Reshaping a nanobody's interface with alpha-ribazole phosphatase

A tryptophan on a helix of the Myroides alpha-ribazole phosphatase stood out at this site, surrounded by the third complementarity-determining loop (CDR3) of a 125-residue nanobody. All structures and binding outcomes below were computed, and none was measured in an experiment.

Target sequence: MRHTAVDVPTGVCYGQTDVPLLNGYTDEIKITKQRIPNDIDAIFSSPLRRCTFIAEEFNQFYSTDDRLLEMDFGAWEMQPWDEISKQSFDNWMSDIVNTSPPYGENLMTVQQRVTSFLDELRQQKYNKVLLITHGGPMRCMWNYLLNTPLENTFKIPVGYGEVLHFNLGETKKDDYIVEKM

Starting nanobody: DVQLVESGGGLVQPGGSLRLSCAASGRTSSILVMGWFRQAPGKEREFVVAINRGGYTKDAVSLEGRFTISRDNAKNTVYLQINSLRPEDTAVYYCASAELDFGFLYSSRRLYDYWGQGTLVTVSS

Co-folded model of the target and the binder:
């Protein structure tokens, strides 16, 4: 599940900066909770407050995991995208998989930490797990499940409050997507 | 490689509606995203709305849903429907196209590779 909308101006990069949720997020969560089973065995959340505040609305124990953090945009965080150096931006866009923002992480690193989390989760004996995270990690989960090329990651739409329902089988061959909500 | 031509601008009264068109030509098969921006006198060019090849749309929250984008892929044309026009909507409206589909960047001018010359919309009180 991706967190609900944030209180940041349109066109500002925020990444791992701990930005607040928009007022009224509890009302948006009521709608999303109707799509989530009541019998969740474990909840894992990004440690950022826009995710942990949503985890708290489920009134059960949850754990945080740094592998569920949004992409670190480093020095670009809290700047308008249009005010970032054109040269740095164009260099990053030319190889988004292997190039990072200054002091940030590249897409390959985000994919690797999400893959590590899901590989570990597969070994657990949970029946139903809720993951509360961000748009970047959810796109990497699509890549994990379908073996899509990383170059195509940002073609995958992920909305605020979106729920991706999927099954982790015994091996990756047994994985399948149930529904994108 | 891509040319964009806006049309449909003009003078309208407050509360009116207007439909802008943007026709793309040249290497149109490379276009993955098309968007509308506007520039009021003395202000920066600002994002209005965008649509990808699959029909996913994103609009500026501050515009309160008054601006709707649609597309005709067969004609390589996108449309901007502007409803409930206000004097503050007076601006030059620009069409833009992008060869990369990065959904979190639709509101950024830096995503867009090609720009039209603009069409003027004037809302007089």
């Amino acid at each position: 599940m991706r967190h609900t909308a944030v209180d940041v101006p349109t066109g500002v990069c925020y990444g791992q900066t701990d930005v607040p949720l928009l007022n009224g997020y509890t009302d948006e969560i009521k709608i999303t909770k109707q799509r989530i089973p009541n019998d969740i065995d474990a909840i894992f959340s990004s440690p950022l407050r826009r995710c942990t505040f949503i985890a708290e609305e489920f009134n059960q124990f949850y754990s945080t995991d740094d592998r569920l953090l949004e992409m670190d945009f480093g020095a670009w965080e809290m700047q308008p995208w249009d005010e970032i150096s054109k040269q740095s931006f164009d260099n990053w866009m030319s190889d988004i998989v292997n190039t990072s923002p200054p002091y940030g992480e590249n897409l390959m690193t985000v994919q690797q930490r999400v893959t590590s989390f899901l590989d570990e989760l597969r070994q657990q004996k949970y029946n139903k797990v809720l993951l509360i995270t961000h748009g970047g990690p959810m796109r990497c989960m699509w890549n994990y499940l379908l073996n899509t090329p990383l170059e195509n990651t940002f073609k995958i739409p992920v909305g605020y409050g979106e729920v991706l329902h999927f099954n982790l089988g015994e091996t990756k061959k047994d994985d399948y997507i149930v529904e994108k909500m | 490689d891509v040319q964009l031509v806006e049309s449909g601008g003009g003078l309208v009264q407050p509360g009116g509606s207007l439909r802008l068109s943007c026709a793309a030509s040249g290497r149109t098969s490379s276009i993955l995203v098309m968007g509308w921006f506007r520039q009021a006198p003395g202000k920066e060019r600002e994002f209005v709305v965008a649509i990808n090849r699959g029909g996913y749309t994103k609009d500026a929250v501050s515009l309160e849903g008054r601006f709707t984008i649609s597309r005709d892929n067969a004609k390589n044309t996108v449309y901007l429907q502007i409803n409930s026009l206000r004097p503050e909507d007076t601006a030059v409206y620009y069409c833009a196209s992008a060869e990369l589909d990065f959904g979190f960047l639709y509101s950024s001018r830096r995503l867009y590779d090609y720009w039209g010359q603009g069409t003027l919309v004037t809302v007089s009180s």

Residues are numbered sequentially along each chain, not by an antibody scheme. The tryptophan was the target's Trp81, and CDR3 also met target Asp82, Lys86 and a hydrophobic patch including Phe89, Trp92, Met93 and Phe154. Each variant was made from and compared with the template, the best design up to that point. All substitutions were in the nanobody.

(1) F104W/S107G changed CDR3, where Phe104 packed on target Trp81, Trp92 and Phe154, and Ser107 grazed Thr10, Gly11 and Asp82. The predicted bond with the target was stronger than in the starting design, and this variant became the template. Trp104 hydrogen-bonded to target Glu70 and Trp81 and extended its packing to Met71, Phe73 and Gly136, while the binder's Phe47, Tyr56 and Val61 also gained contacts. The larger ring may have filled the site better, or glycine may have relaxed the loop; the pairing left the credit unassigned.

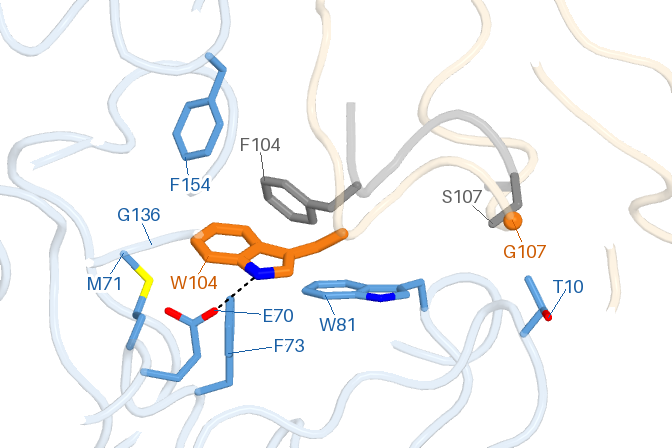
F104W/S107G near target Thr10, Glu70, Phe73, Trp81 and Phe154, with old side chains in gray, new ones in orange and target residues in blue. These views use one predicted model apiece and draw its polar contacts as dashes; the description keeps to bonds found in a majority of the models.

(2) F102L/S108R replaced Phe102, which lay on target Trp92, Met93, Ile96 and Phe154, and Ser108, which packed on Trp81 and hydrogen-bonded to Asp82. The pair sharply lowered predicted affinity. No reliable binding arrangement emerged. Arginine may have crowded the serine's place, though the leucine could also have contributed.

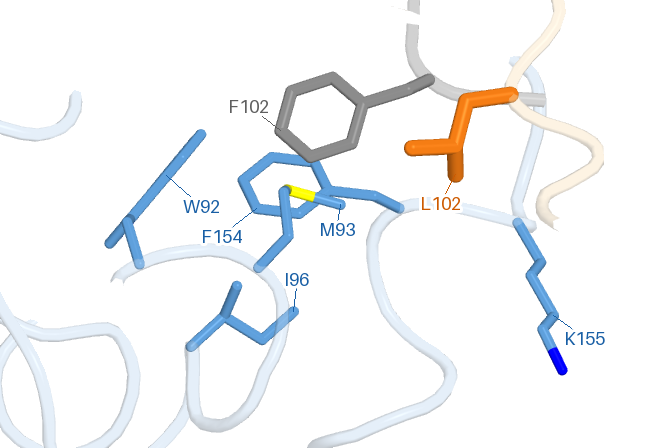
F102L beside target Trp92, Met93, Ile96 and Phe154.

(3) N52T/R110Q altered Asn52 in CDR2, which brushed target Pro157, and Arg110 in CDR3, which hydrogen-bonded to the backbone of Trp81, Asp82 and Ile84 and packed on Asp82, Lys86 and Phe89. The modelled interaction lost much of the template's strength. The nanobody could not be placed with confidence. Arg110 had more to lose, making it the likelier cause.

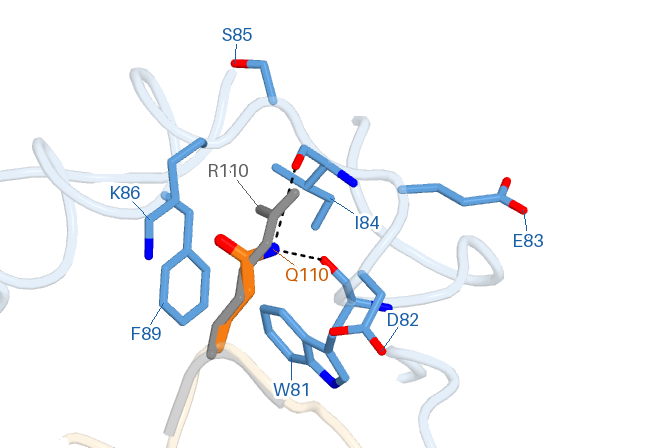
R110Q beside target Trp81, Asp82, Ile84, Lys86 and Phe89.

(4) Y56G removed a CDR2 ring that rested on target Gly159. The computed bond was about as strong as before, and the template stayed. Gly56 made no lasting contact, suggesting that this packing had contributed little.

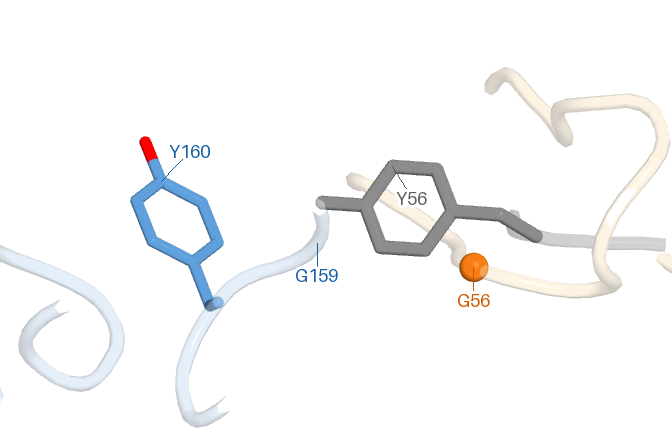
Y56G near target Gly159 and Tyr160.

(5) L105V/G107R shortened Leu105, which packed on target Trp81, Phe89 and Met93, and enlarged Gly107, which skimmed Thr10, Gly11 and Asp82. Expected affinity fell steeply. The model found no convincing complex. Valine may have fallen short of the hydrophobic patch, or arginine may have lacked room.

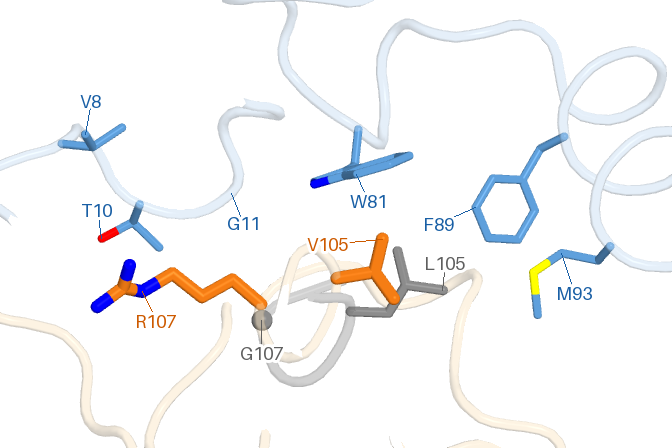
L105V/G107R among target Thr10, Gly11, Trp81, Phe89 and Met93.

(6) F102R put a charge where the phenyl ring met target Trp92, Met93, Ile96 and Phe154. The predicted interaction was far weaker than the template's. No dependable placement was found, probably because shedding the water around a charged group is costly against a nonpolar surface.

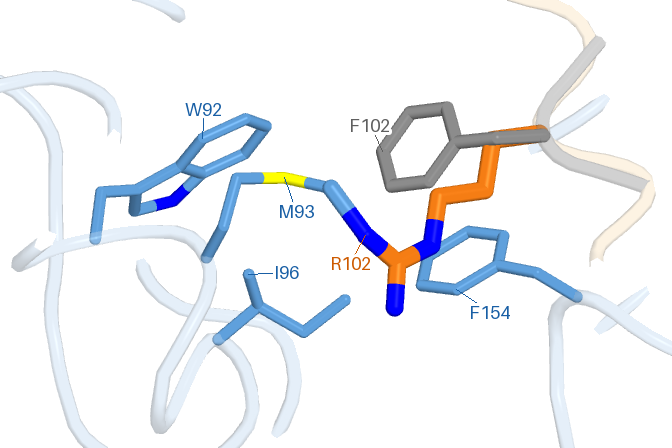
F102R facing target Trp92, Met93, Ile96 and Phe154.

(7) G103D added a carboxylate to CDR3 where glycine had only brushed target Arg139. The modelled bond was stronger, and this variant became the template. Asp103 formed salt bridges with target Arg2 and Arg139. Pairing with those positive charges apparently outweighed the loss of the binder's Val61 hydrogen bond to Thr10 and its Trp104 packing on Trp81.

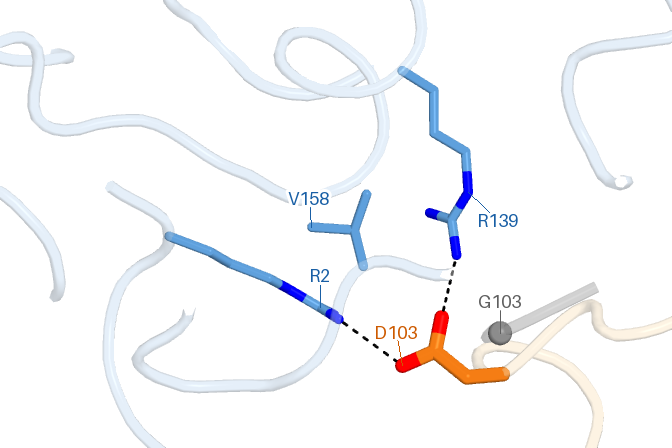
G103D beside target Arg2 and Arg139.

(8) D101R/W104R replaced Asp101, in light contact with target Arg139, Phe154 and Pro157, and Trp104, which packed on Glu70, Phe73, Gly136 and Phe154. Together they greatly lowered predicted affinity. Arg101 gained backbone hydrogen bonds, and Arg104 formed a salt bridge with target Glu70 but sat near the like-charged Arg2. Added positive charge and lost aromatic packing plausibly cost more than the new bonds returned.

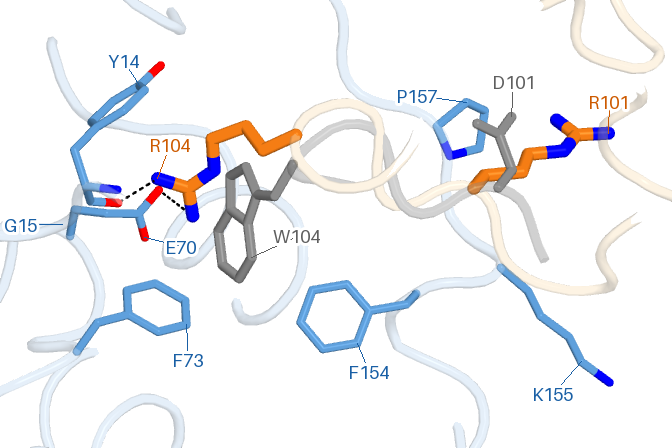
D101R/W104R near target Tyr14, Glu70, Phe73, Phe154 and Pro157.

(9) R110V exchanged the arginine that bonded to the target backbone at Trp81, Asp82 and Ile84 for a short, nonpolar residue. The computed interaction lost a great deal of strength. Val110 kept only packing on target Phe89 and a backbone hydrogen bond to Asp82, and CDR2 lost contacts with Thr10. The arginine's reach and hydrogen-bond donors seemed to anchor the loop.

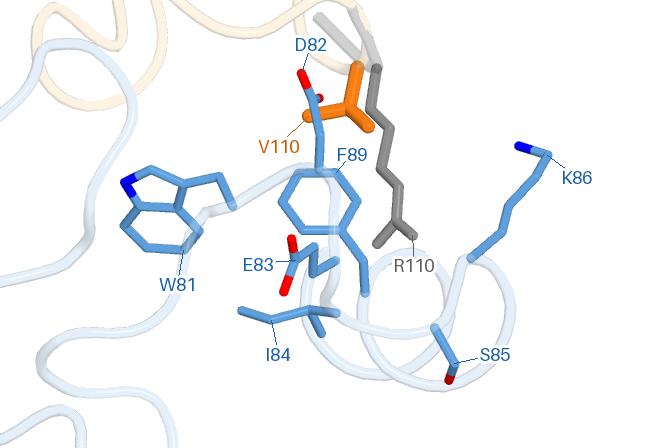
R110V near target Trp81, Asp82, Ile84 and Phe89.

(10) K58R/W104F changed Lys58 in CDR2, which packed on target Thr10 and Tyr160 near Arg2, and Trp104, which lay against Glu70, Phe73, Gly136 and Phe154. The predicted bond was about as strong as in the template, which was retained. Arg58 kept the Tyr160 contact, Phe104 packed on Phe73 and Trp81, and the binder's Tyr56 gained a hydrogen bond to the Tyr160 backbone. Either aromatic ring appeared workable at 104, at least in this combination.

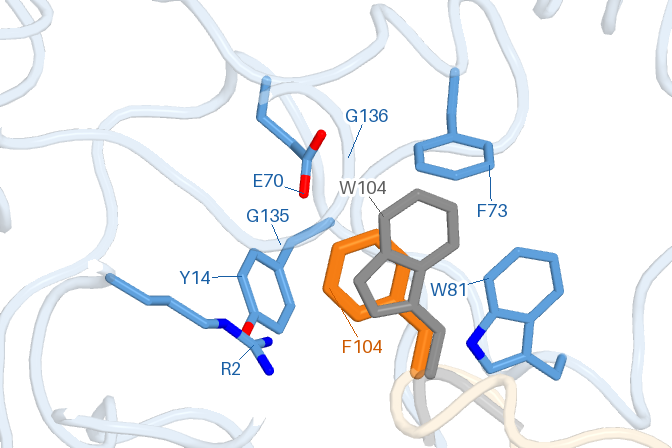
W104F among target Glu70, Phe73, Trp81 and Gly136.

(11) R109K replaced a CDR3 arginine that held target Asp82 through packing, a backbone hydrogen bond and a salt bridge. Expected affinity was essentially unchanged, so the template stayed. Lys109 preserved all but the salt bridge, which therefore seemed dispensable.

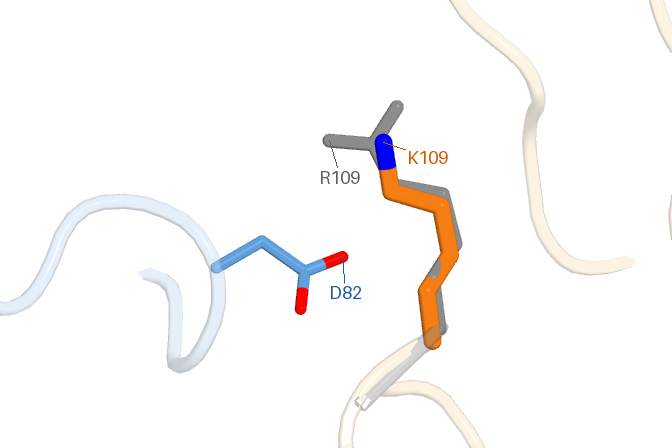
R109K beside target Asp82.

(12) R110H placed an imidazole where arginine had bonded to the target backbone and packed on Asp82, Lys86 and Phe89. The modelled interaction lost strength against the template. His110 still packed on Lys86 and Phe89 but made none of the hydrogen bonds, and the binder's Leu105 lost contact with Met93. Packing alone apparently could not replace those bonds.

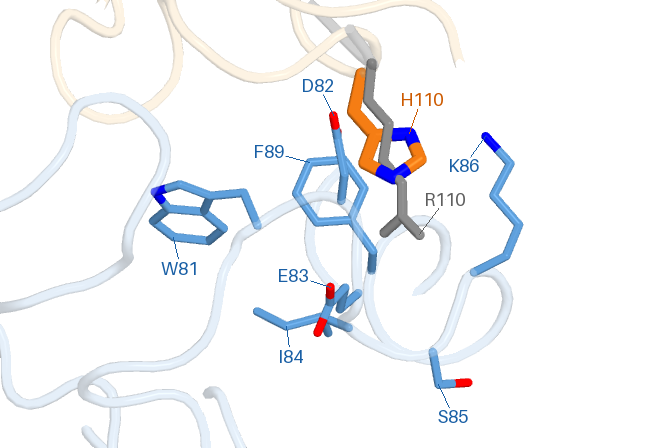
R110H near target Asp82, Ile84, Lys86 and Phe89.

(13) D103I put a branched hydrocarbon in place of the aspartate paired with target Arg2 and Arg139. The computed bond was much weaker. Ile103 packed on Arg2 and Tyr160, while the binder's Lys58 lost its packing. Leaving the arginines without a counter-charge was the likely cost.

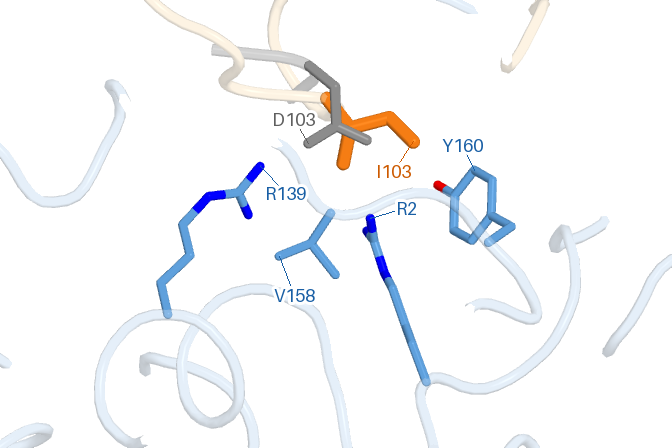
D103I beside target Arg2, Arg139 and Tyr160.

(14) Y56L/S108K altered Tyr56, on target Gly159, and Ser108, which met Trp81 and hydrogen-bonded to Asp82. Predicted affinity dropped markedly. Leu56 hardly reached Gly159. Lys108 kept the Trp81 packing but not the hydrogen bond, and its neighbor Arg109 lost packing and a backbone bond to Asp82. Since position 56 had tolerated glycine, the long lysine was the stronger suspect.

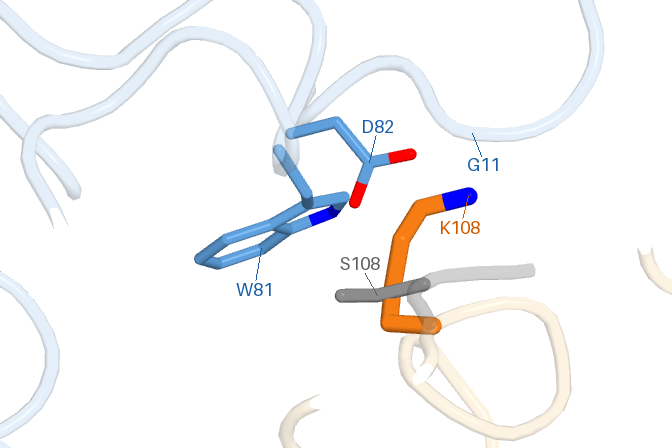
S108K near target Gly11, Trp81 and Asp82.

(15) R110N offered a short amide in place of the arginine that reached the backbone of target Trp81, Asp82 and Ile84. The modelled interaction was weaker than the template's. Asn110 only packed on Phe89. An amide can donate hydrogen bonds, but this one was probably too short to deliver them.

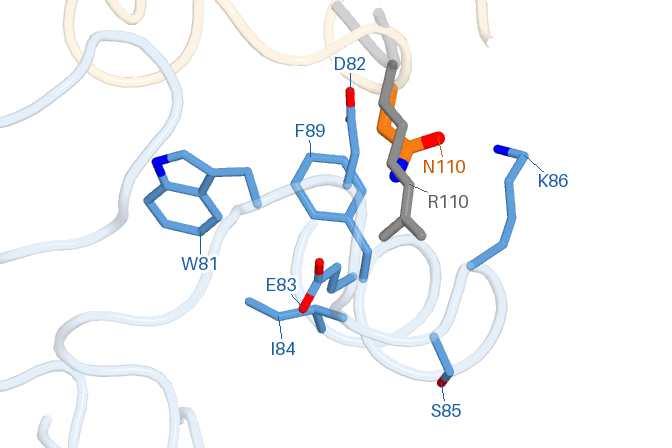
R110N near target Trp81, Asp82, Ile84 and Phe89.

(16) F102I replaced the ring that, in the current template, packed on target Trp92 and Phe154. The predicted bond was stronger, and this variant became the template. Ile102 packed on Met93 and Phe154. Its compact, branched shape may have fitted the patch better, although the contacts alone did not explain the gain. Leucine had been tried here only alongside S108R, so the two could not be fairly compared.

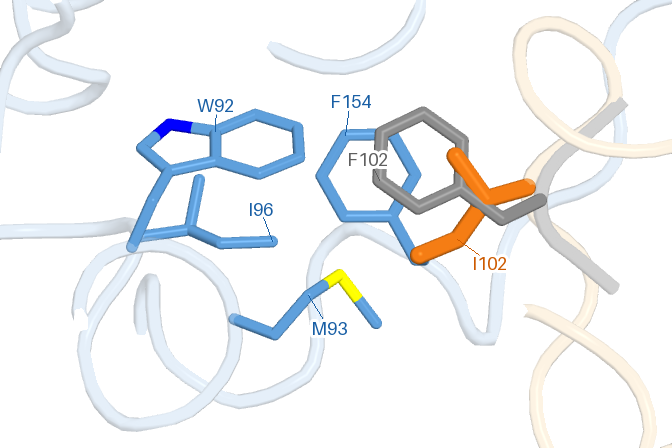
F102I among target Trp92, Met93, Ile96 and Phe154.

(17) D101N neutralized an aspartate that only grazed target Phe154 and Pro157. This greatly lowered computed affinity. Asn101 remained at the margin, while the binder's Ile102 lost its packing on Met93 and Lys58 its packing on Tyr160. Direct contacts at 101 did not account for so large a fall; the charge may have supported the loop's shape or complemented the nearby target Arg139.

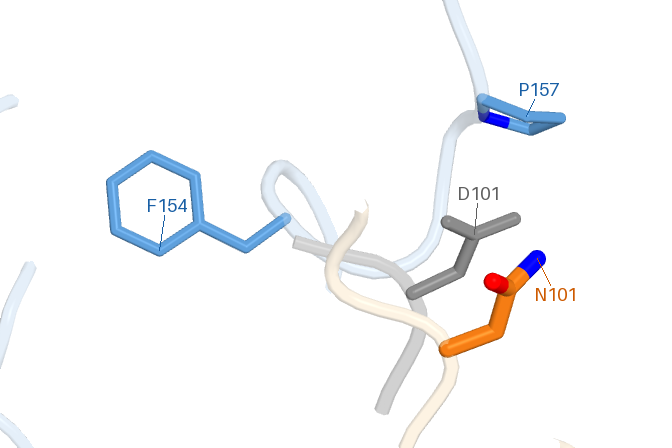
D101N near target Phe154 and Pro157.

(18) D103M substituted a flexible, uncharged chain for the aspartate bridging target Arg2 and Arg139. The predicted interaction lost much of its strength. Met103 packed on Pro157 and made no salt bridge, and the binder's Trp104 lost contact with Gly136. As with isoleucine, nonpolar packing seemed a poor exchange for charge pairing.

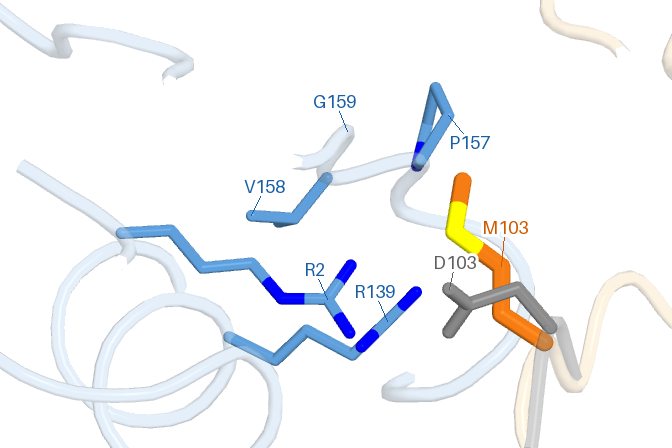
D103M near target Arg2, Arg139 and Pro157.

The best design overall was variant 16, carrying F102I/G103D/W104F's counterpart F104W together with S107G, that is, F102I/G103D/F104W/S107G relative to the start. Its interface was modelled with confidence, and it was predicted to bind far better than the starting nanobody.

Final nanobody: DVQLVESGGGLVQPGGSLRLSCAASGRTSSILVMGWFRQAPGKEREFVVAINRGGYTKDAVSLEGRFTISRDNAKNTVYLQINSLRPEDTAVYYCASAELDIDWLYGSRRLYDYWGQGTLVTVSS

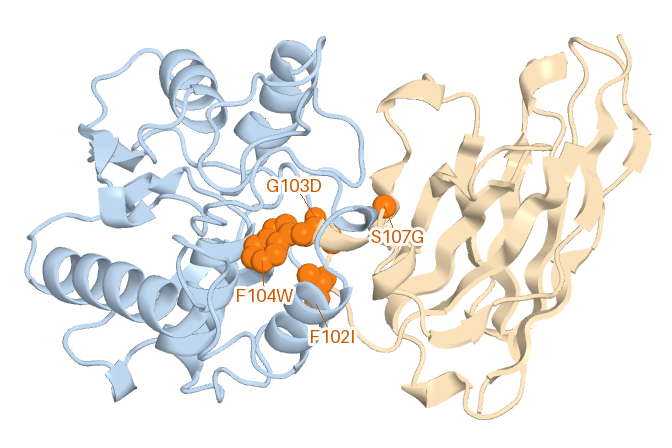
The final complex, with the target in pale blue, the nanobody in pale orange and side chains that differ from the start as orange spheres.

For this target, the predictions favored a CDR3 that joined hydrophobic packing to well-placed charges. They favored aspartate at 103, facing target Arg2 and Arg139, and arginine at 110, reaching the backbone of Trp81, Asp82 and Ile84. Between these anchors, the preferred residues were isoleucine at 102 against Met93 and Phe154, and an aromatic ring at 104 near Phe73. Aspartate at 101 mattered despite its faint contacts. On the less direct evidence of paired substitutions, the predictions also favored keeping Leu105 on Trp81, Phe89 and Met93, and small residues at 107 and 108. Position 56 tolerated losing its ring, and position 109 accepted lysine. The changes to avoid were nonpolar residues at 103, shorter ones at 110, loss of the charge at 101, and new positive charges at 102 and probably at 104, 107 and 108.